The target was a DUF5069 domain-containing protein.

Target sequence: MINYHAPDLTQHPPRSPRVRLGGFAHLPRLIDKARATLAGTNGDYHYDCAMDAHFWSFTGLEAAAFLAEVKTGKCDYDLLTYVLANLQPRRAPSEIAAWSVWLENRPPLAAEGRAYFNQIHTAIGPRREDIGSWVDLLDLEDFVTFGGKS

Starting binder: GVIERARELFADPDLSPSEVAAEYWELLAEAKDDPELAARLKEEYKRYQDEQDRAKYGPNGPMFRWR

Co-folded model of the target and the binder:
């Protein structure tokens, strides 16, 4: 079995939530965080965070079970195969694509969420007028955290 | 037991939050067939994470645990 090198998330961000695997946005990022968590190199990134919860809700998978699969040394493709085999409910490729578009474009909707979103946006890049979704904000935060200038 | 090991883990001043996280997931795996124990472990870990996030980011620290 091929073991993939765990990323050191104290030195660079995980893959963007916009990177897709098998049509699933966020799945490559989730895998990076899982591998880093197992290796103790996750830094300030949290496996089973609020963003990951959207993936669990859509797929019916559980965080601990997915982590156990990552621990076996599965590559990205084999992890995708596991996800597809264990979807509950089953999902057509078009449903996966639609979910990914939804995830990428989720805005802050509640007043508390909007206030929190704006606080972060102001702190890291208020001139970036193209930041409208949580995924936009996460990409910007990753960039700035590792020395990027907004 | 598992709870005692978790408490020792969360109280260890020589372990980084990442090292604690790695061990926590091992402990949770040991409790997979005991839902009450697993739930208790999750509550203990959340309390640990909240404390660490508050220490690093202030009173609103746990809100940053979204990434």
């Amino acid at each position: 079995m091929i073991n993939y090198h765990a990323p050191d998330l104290t030195q660079h961000p995980p893959r963007s939530p916009r990177v897709r695997l098998g049509g699933f946005a966020h799945l490559p990022r989730l895998i990076d965080k899982a591998r880093a968590t197992l290796a103790g190199t996750n830094g300030d990134y949290h496996y089973d965070c609020a963003m990951d919860a959207h993936f669990w809700s859509f797929t019916g998978l559980e965080a601990a079970a997915f982590l156990a699969e990552v621990k076996t040394g599965k590559c990205d493709y084999d992890l995708l195969t596991y996800v597809l085999a264990n979807l509950q409910p089953r999902r057509a490729p078009s449903e996966i694509a639609a979910w990914s578009v939804w995830l990428e474009n989720r805005p802050p909707l509640a007043a508390e969420g909007r206030a929190y979103f704006n606080q972060i946006h102001t702190a890291i890049g208020p001139r970036r007028e193209d930041i409208g979704s949580w995924v936009d904000l996460l990409d910007l935060e990753d960039f700035v955290t590792f020395g990027g200038k907004s | 037991g598992v709870i005692e090991r978790a408490r020792e883990l969360f109280a260890d001043p020589d372990l980084s939050p990442s090292e604690v996280a790695a061990e926590y997931w091992e402990l949770l795996a040991e409790a997979k067939d005991d839902p009450e124990l697993a739930a208790r472990l999750k509550e203990e870990y959340k309390r640990y994470q909240d404390e660490q996030d508050r220490a690093k980011y202030g009173p609103n620290g746990p809100m940053f645990r979204w990434r």

All structures and effects on binding described here are a prediction model's presumably reasonable guesses, and none was measured.

The first candidate carried A21K in the binder's second helix and was predicted to bind far worse than the starting design. The alanine had only grazed target T37, and with lysine the binder could not be placed reliably. A long, charged side chain may not have fitted so close to the target.

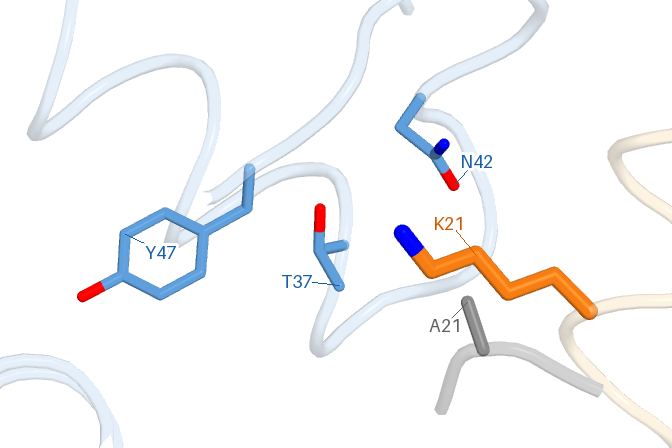
A21K near target T37, N42 and Y47, with the old side chain in gray, the new one in orange and target residues in blue. The close-ups each come from a single predicted structure, whose polar contacts are dashed; the text goes by what most predictions agree on, which may be fewer bonds.

With A22S and K56L, the binder was expected to bind far less tightly. Its A22 had lain at the edge of target T37 and L38, while K56, in its third helix, had formed a salt bridge with target D44. Leucine cannot pair with an acid, but no dependable complex emerged to show which swap mattered.

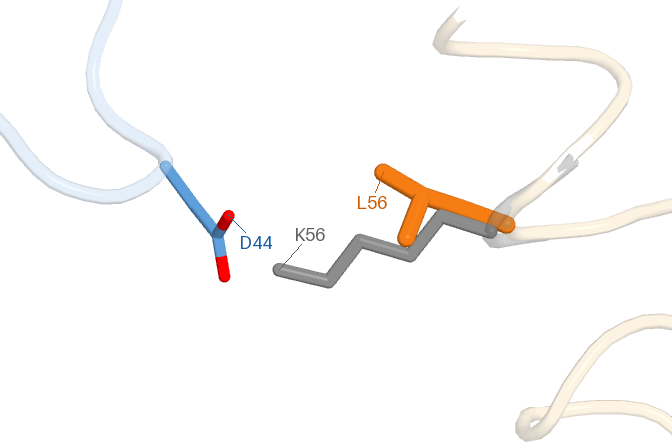
K56L beside target D44.

Predicted affinity after K56M and M63Q stood far below that of the current lead, still the starting design. The first swap removed the charge facing target D44. The second put a polar amide in the binder's C-terminal loop, where methionine had rested against target Y116 and hydrogen-bonded to it through the backbone. Either could have contributed, and the binding mode was uncertain.

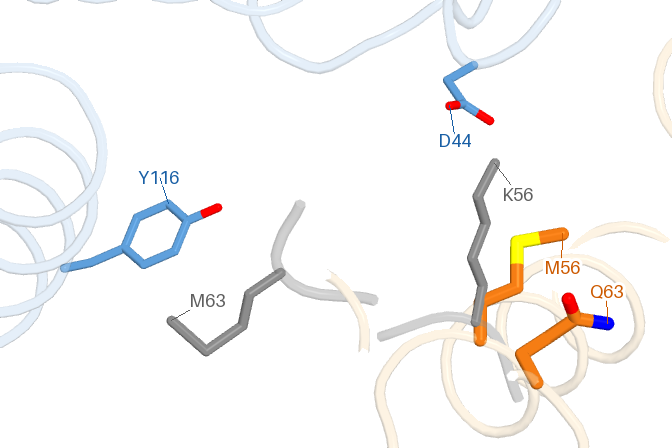
K56M and M63Q with target D44 and Y116.

Together, W25Y and R67N made modelled binding much worse. Binder W25, in the second helix, had spread across target Y47, D48, A63, A64 and L67. The binder's terminal R67 had leaned on target Y45, formed a salt bridge with E141 and hydrogen-bonded through its backbone to K33. Both sites changed at once, with no trustworthy structure to separate their effects.

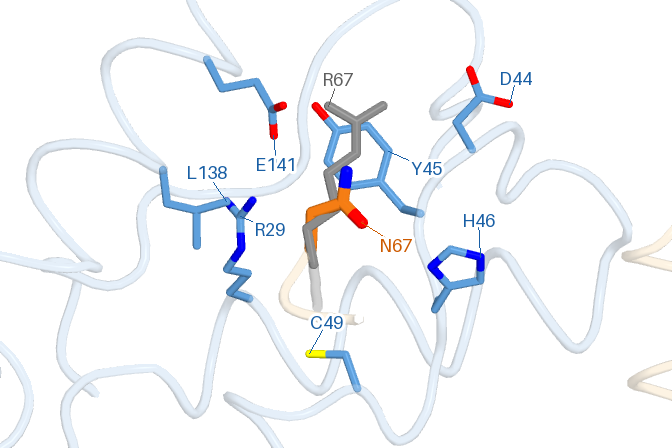
R67N among target R29, Y45, L138 and E141.

The candidate with S18L and R67A was expected to hold the target far less tightly, and it found no convincing position. Binder S18 had sat against target G40, hydrogen-bonding to N42 and the backbone of G43. Leucine brought bulk to that target loop without a hydroxyl, while alanine gave up the charge that paired with target E141.

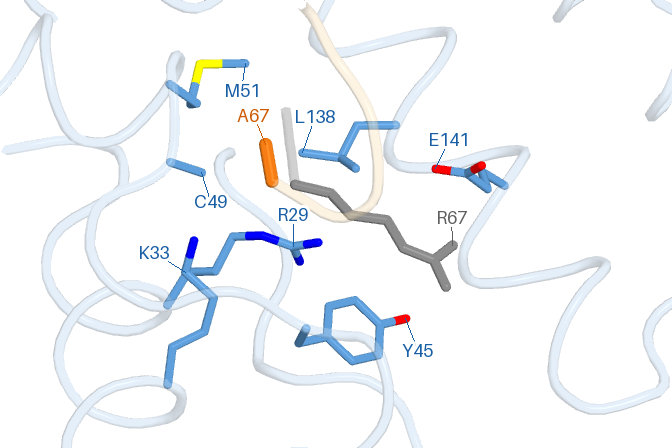
R67A with target K33, Y45 and E141.

After S18G and W25G, computed affinity fell far below that of the current lead, and the complex was unresolved. The swaps stripped away both the serine hydroxyl and the broad tryptophan ring. Glycine also tends to destabilize helices, so the binder's second helix may itself have suffered.

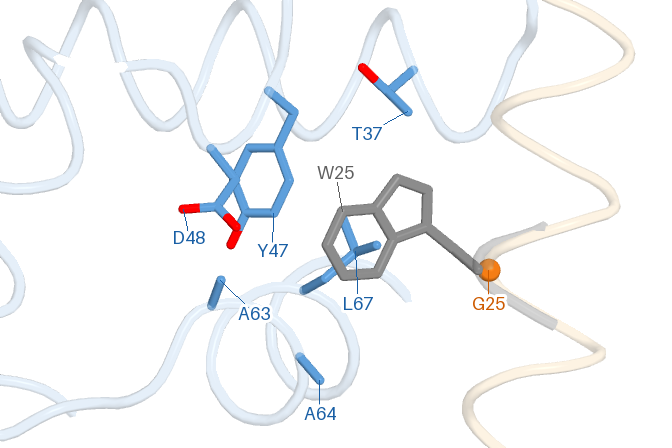
W25G opposite target Y47, D48, A63, A64 and L67.

R67A alone was predicted to make the binder bind better, and this candidate became the current lead. The salt bridge to target E141 disappeared, but the binder shifted, settling alanine against target M51 and L138 with backbone hydrogen bonds to R29 as well as K33. Binder Y57, N60 and M63 gained contacts with target D44, Q119 and W134, respectively, while binder W66 left target W134 and L137. A small terminal residue probably let the loop seat better. The result also implicated S18L in the earlier pairing with R67A.

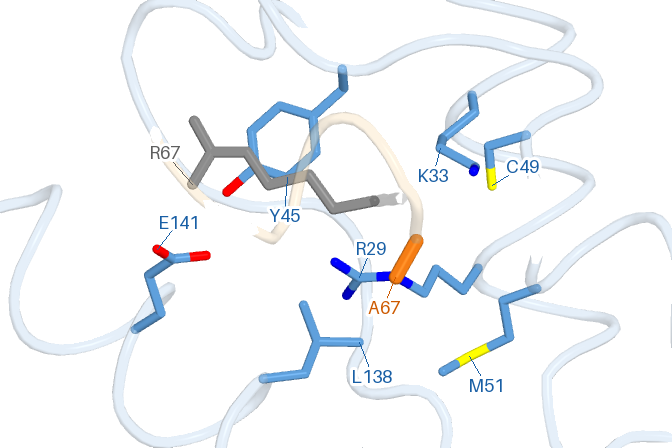
R67A among target R29, K33, M51 and L138.

With W25F, the binder was expected to bind less tightly than the current lead. Phenylalanine still covered target Y47, D48, A64 and L67 but no longer reached A63, and binder W66 and A67 lost their contacts with target M51. The smaller aromatic ring seemed only a partial substitute, and tryptophan stayed.

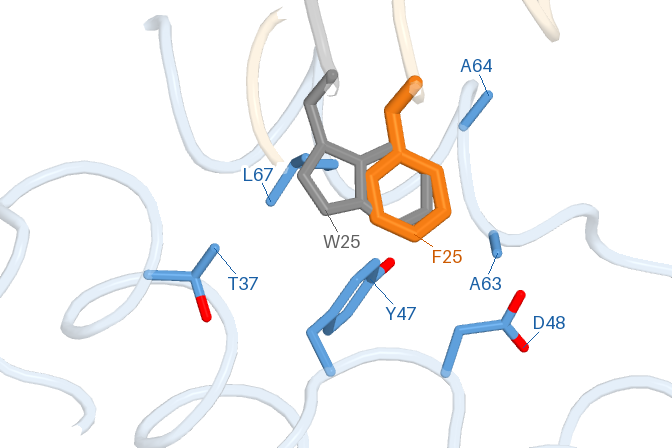
W25F against target Y47, D48, A63, A64 and L67.

Modelled affinity after L28K and R65L stood far above that of the current lead, and both swaps were carried forward. Binder position 28, in the second helix, only brushed target A64 before and after. In the binder's loop, R65 had rested on target H46, whereas leucine made only glancing contacts nearby. Binder Q49 now met target H46, and binder K42 gained a salt bridge with target D48. Removing the arginine may have let the third helix engage, though neither swap was tried alone.

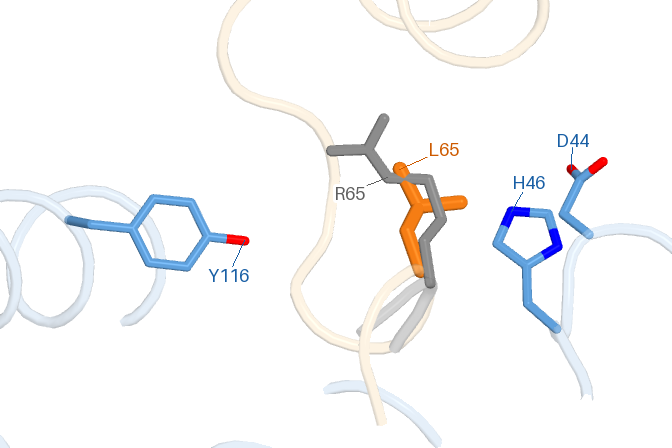
R65L near target D44, H46 and Y116.

W25L made predicted binding far worse and left the binder without a reliable placement. Leucine is hydrophobic but lacks the flat face that tryptophan had laid across target Y47, D48, A63, A64 and L67. Taken with the milder loss from phenylalanine, this suggested that the patch needed a large aromatic surface.

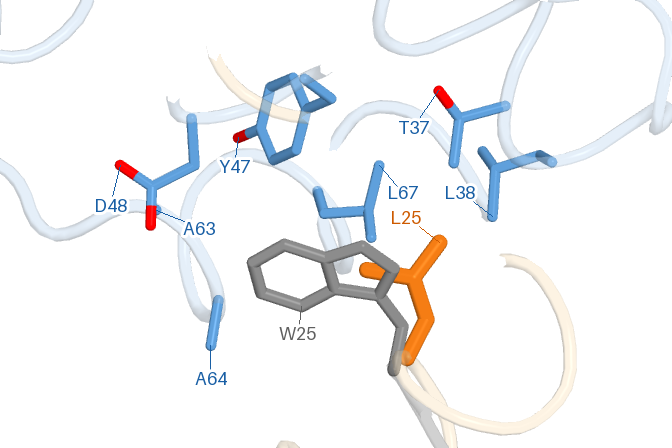
W25L facing target Y47, D48, A63, A64 and L67.

With N60P, far weaker binding was expected, and no credible complex formed. The asparagine, in the binder's loop, had only skimmed target Y116 and Q119, so its contacts explained little. Proline restricts the backbone and may have blocked the shape that the loop needed.

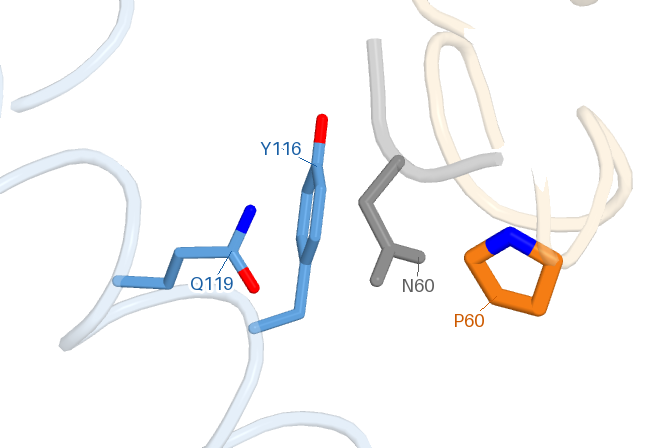
N60P beside target Y116 and Q119.

Computed affinity after A21V and P62I lay far below that of the current lead, with the binder's position in doubt. Valine added a branched side chain next to target T37. Binder P62 had hydrogen-bonded through its backbone to target Y116, and isoleucine lacked the ring that may have held that backbone in place. Crowding and a looser loop were both plausible causes.

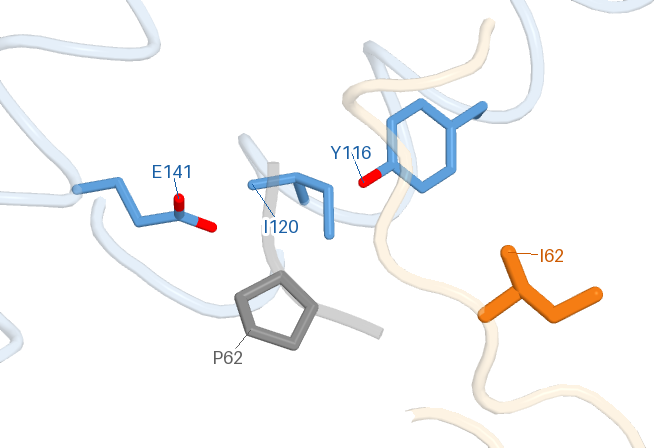
P62I with target Y116, I120 and E141.

K56Y with A67Q was predicted to make the binder bind much worse. Tyrosine could not keep the salt bridge to target D44, and glutamine put a longer, polar group where alanine had met target M51 and L138. The modelled complex was too uncertain to divide the loss between them.

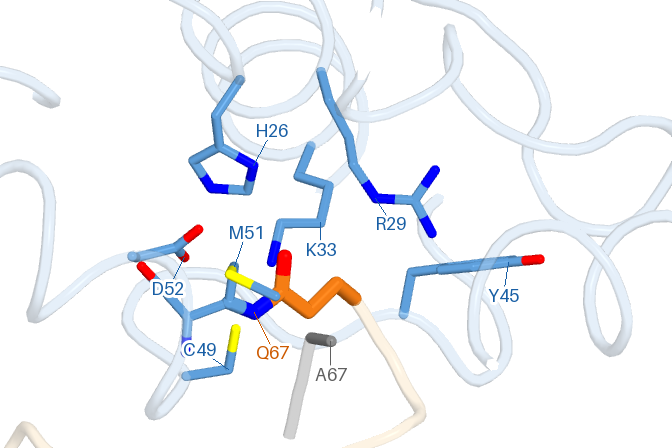
A67Q among target R29, K33, Y45 and M51.

With A67M alone, the binder was expected to bind far less tightly. Methionine reached target W134 and L138, but the contact with target M51 and the backbone hydrogen bonds to R29 and K33 were gone. The longer side chain apparently found hydrophobic surface at the cost of displacing the end of the chain.

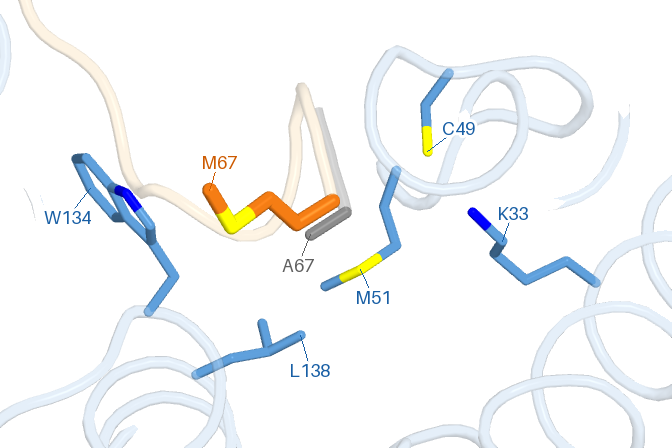
A67M near target K33, M51, W134 and L138.

Predicted affinity after A67Y stood far below that of the current lead. Tyrosine kept the backbone hydrogen bond to target K33 but lost R29, M51 and L138. Binder G61 and W66 also lost their backbone hydrogen bonds to target Y116 and M51, respectively, which suggested that bulk at the terminus disturbed much of the loop.

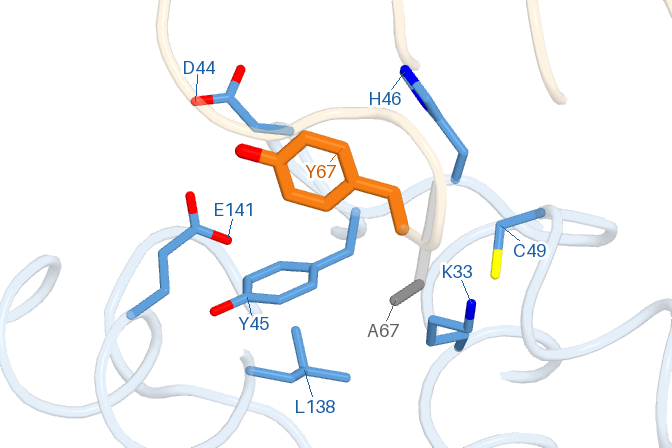
A67Y with target K33, Y45, L138 and E141.

N60Y and F64L made modelled binding far worse. The tyrosine found no lasting partner. Binder F64 had nestled among target D44, Y45, E141 and T145, with a backbone hydrogen bond to E141, whereas leucine merely grazed target Y116 and E141. The binder shifted, drawing its M63 away from target W134 and L137 and bringing its D53 near the like charge of target D44. Loss of the phenyl ring was a plausible cause, though it was not isolated.

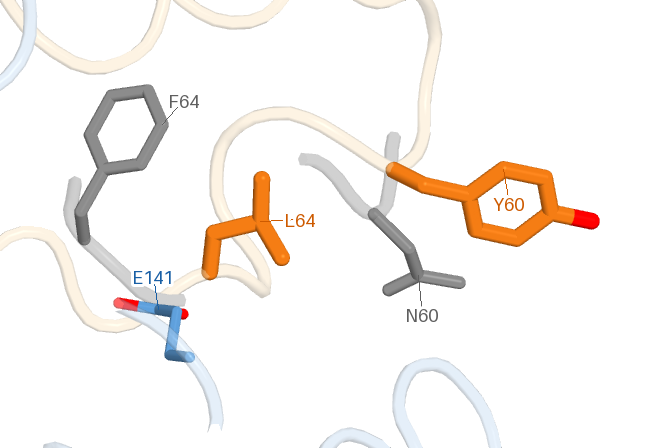
F64L and N60Y, shown with target E141.

With A22V and Q49E, the binder was expected to bind more tightly, and this candidate became the current lead. Valine lightly touched target L38 and G40 as well as T37, which alanine had already reached. Glutamate, in the third helix, lay against target H46 and hydrogen-bonded to it, as glutamine had. A carboxylate may have suited the histidine better, or valine may have filled a little space, but the nearly unchanged contacts did not settle it.

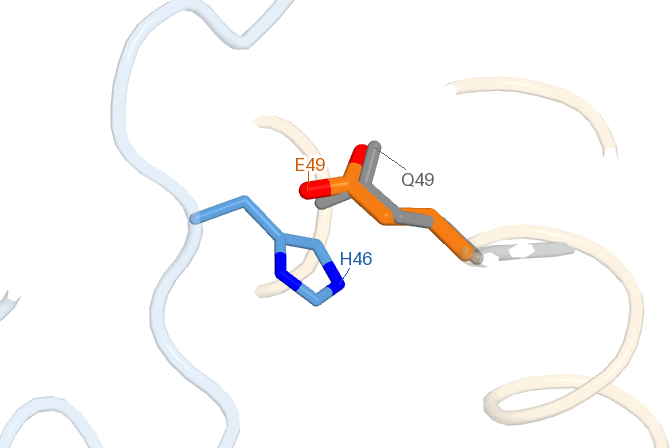
Q49E beside target H46.

After F64K and L65Q, computed affinity dropped far below that of the current lead. Lysine gained a salt bridge with target D44 and kept the backbone hydrogen bond to E141, but lost the ring's packing against E141 and T145. Glutamine met target D44 more loosely than leucine had, and binder A67 lost its hydrogen bond to target K33. The new charge pair apparently could not make up for a less snug loop.

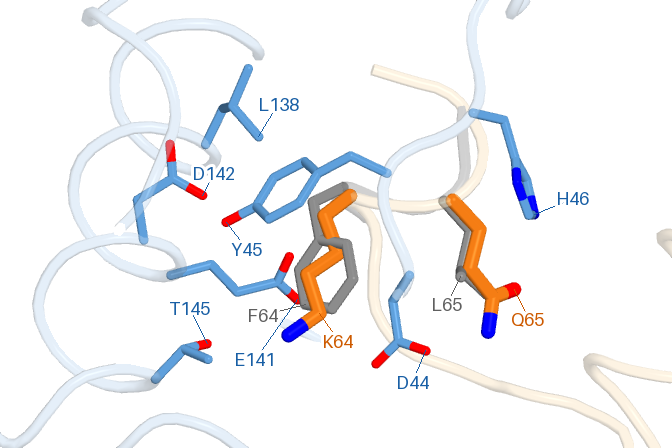
F64K and L65Q among target D44, Y45, H46, E141 and T145.

The best design overall carried A22V, L28K, Q49E, R65L and R67A. It was predicted to bind far better than the starting binder, with a confidently modelled interface.

Final binder: GVIERARELFADPDLSPSEVAVEYWELKAEAKDDPELAARLKEEYKRYEDEQDRAKYGPNGPMFLWA

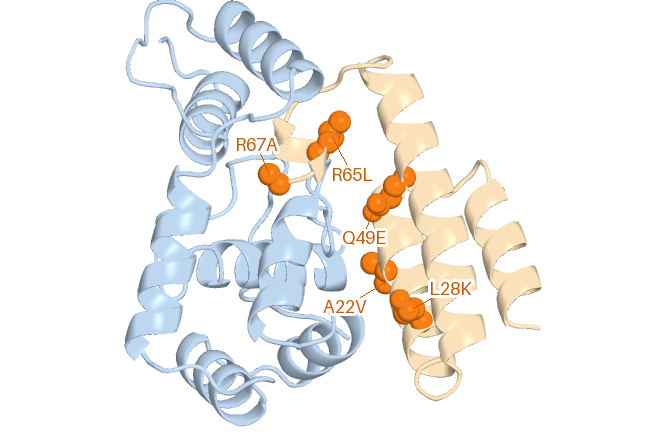
The whole final complex, with the target in pale blue, the binder in pale orange and side chains that differ from the start as orange spheres.

The predictions favored a binder that held this target with two helices and a closely fitted terminal loop. On the second helix, they favored tryptophan at position 25, spanning the target patch around Y47 and L67, over any smaller residue tried. The best design also kept a small hydrogen-bonding serine at 18 for target N42, alanine rather than a bulkier residue at 21, and glutamate at 26 for target K71. Its third helix supplied polar partners: K42 and K46 for target D48, E49 and D53 for target H46, and K56 and Y57 for target D44. Every candidate lacking binder K56 fared far worse, although each carried another swap.

In the binder's loop, the clearest predicted preference was for alanine at 67, small enough to sit by target M51 and L138 while its backbone reached R29 and K33. Large hydrophobic residues carried much of the rest: binder M63 on target W134, L137 and L138, binder F64 on target Y45, E141 and T145, and binder W66 on target Y116 and W134. The predictions argued against bulk at binder position 67, proline at 60, lysine at 21 and a smaller side chain at 25, and, less certainly, against replacing the binder's S18, K56 or F64.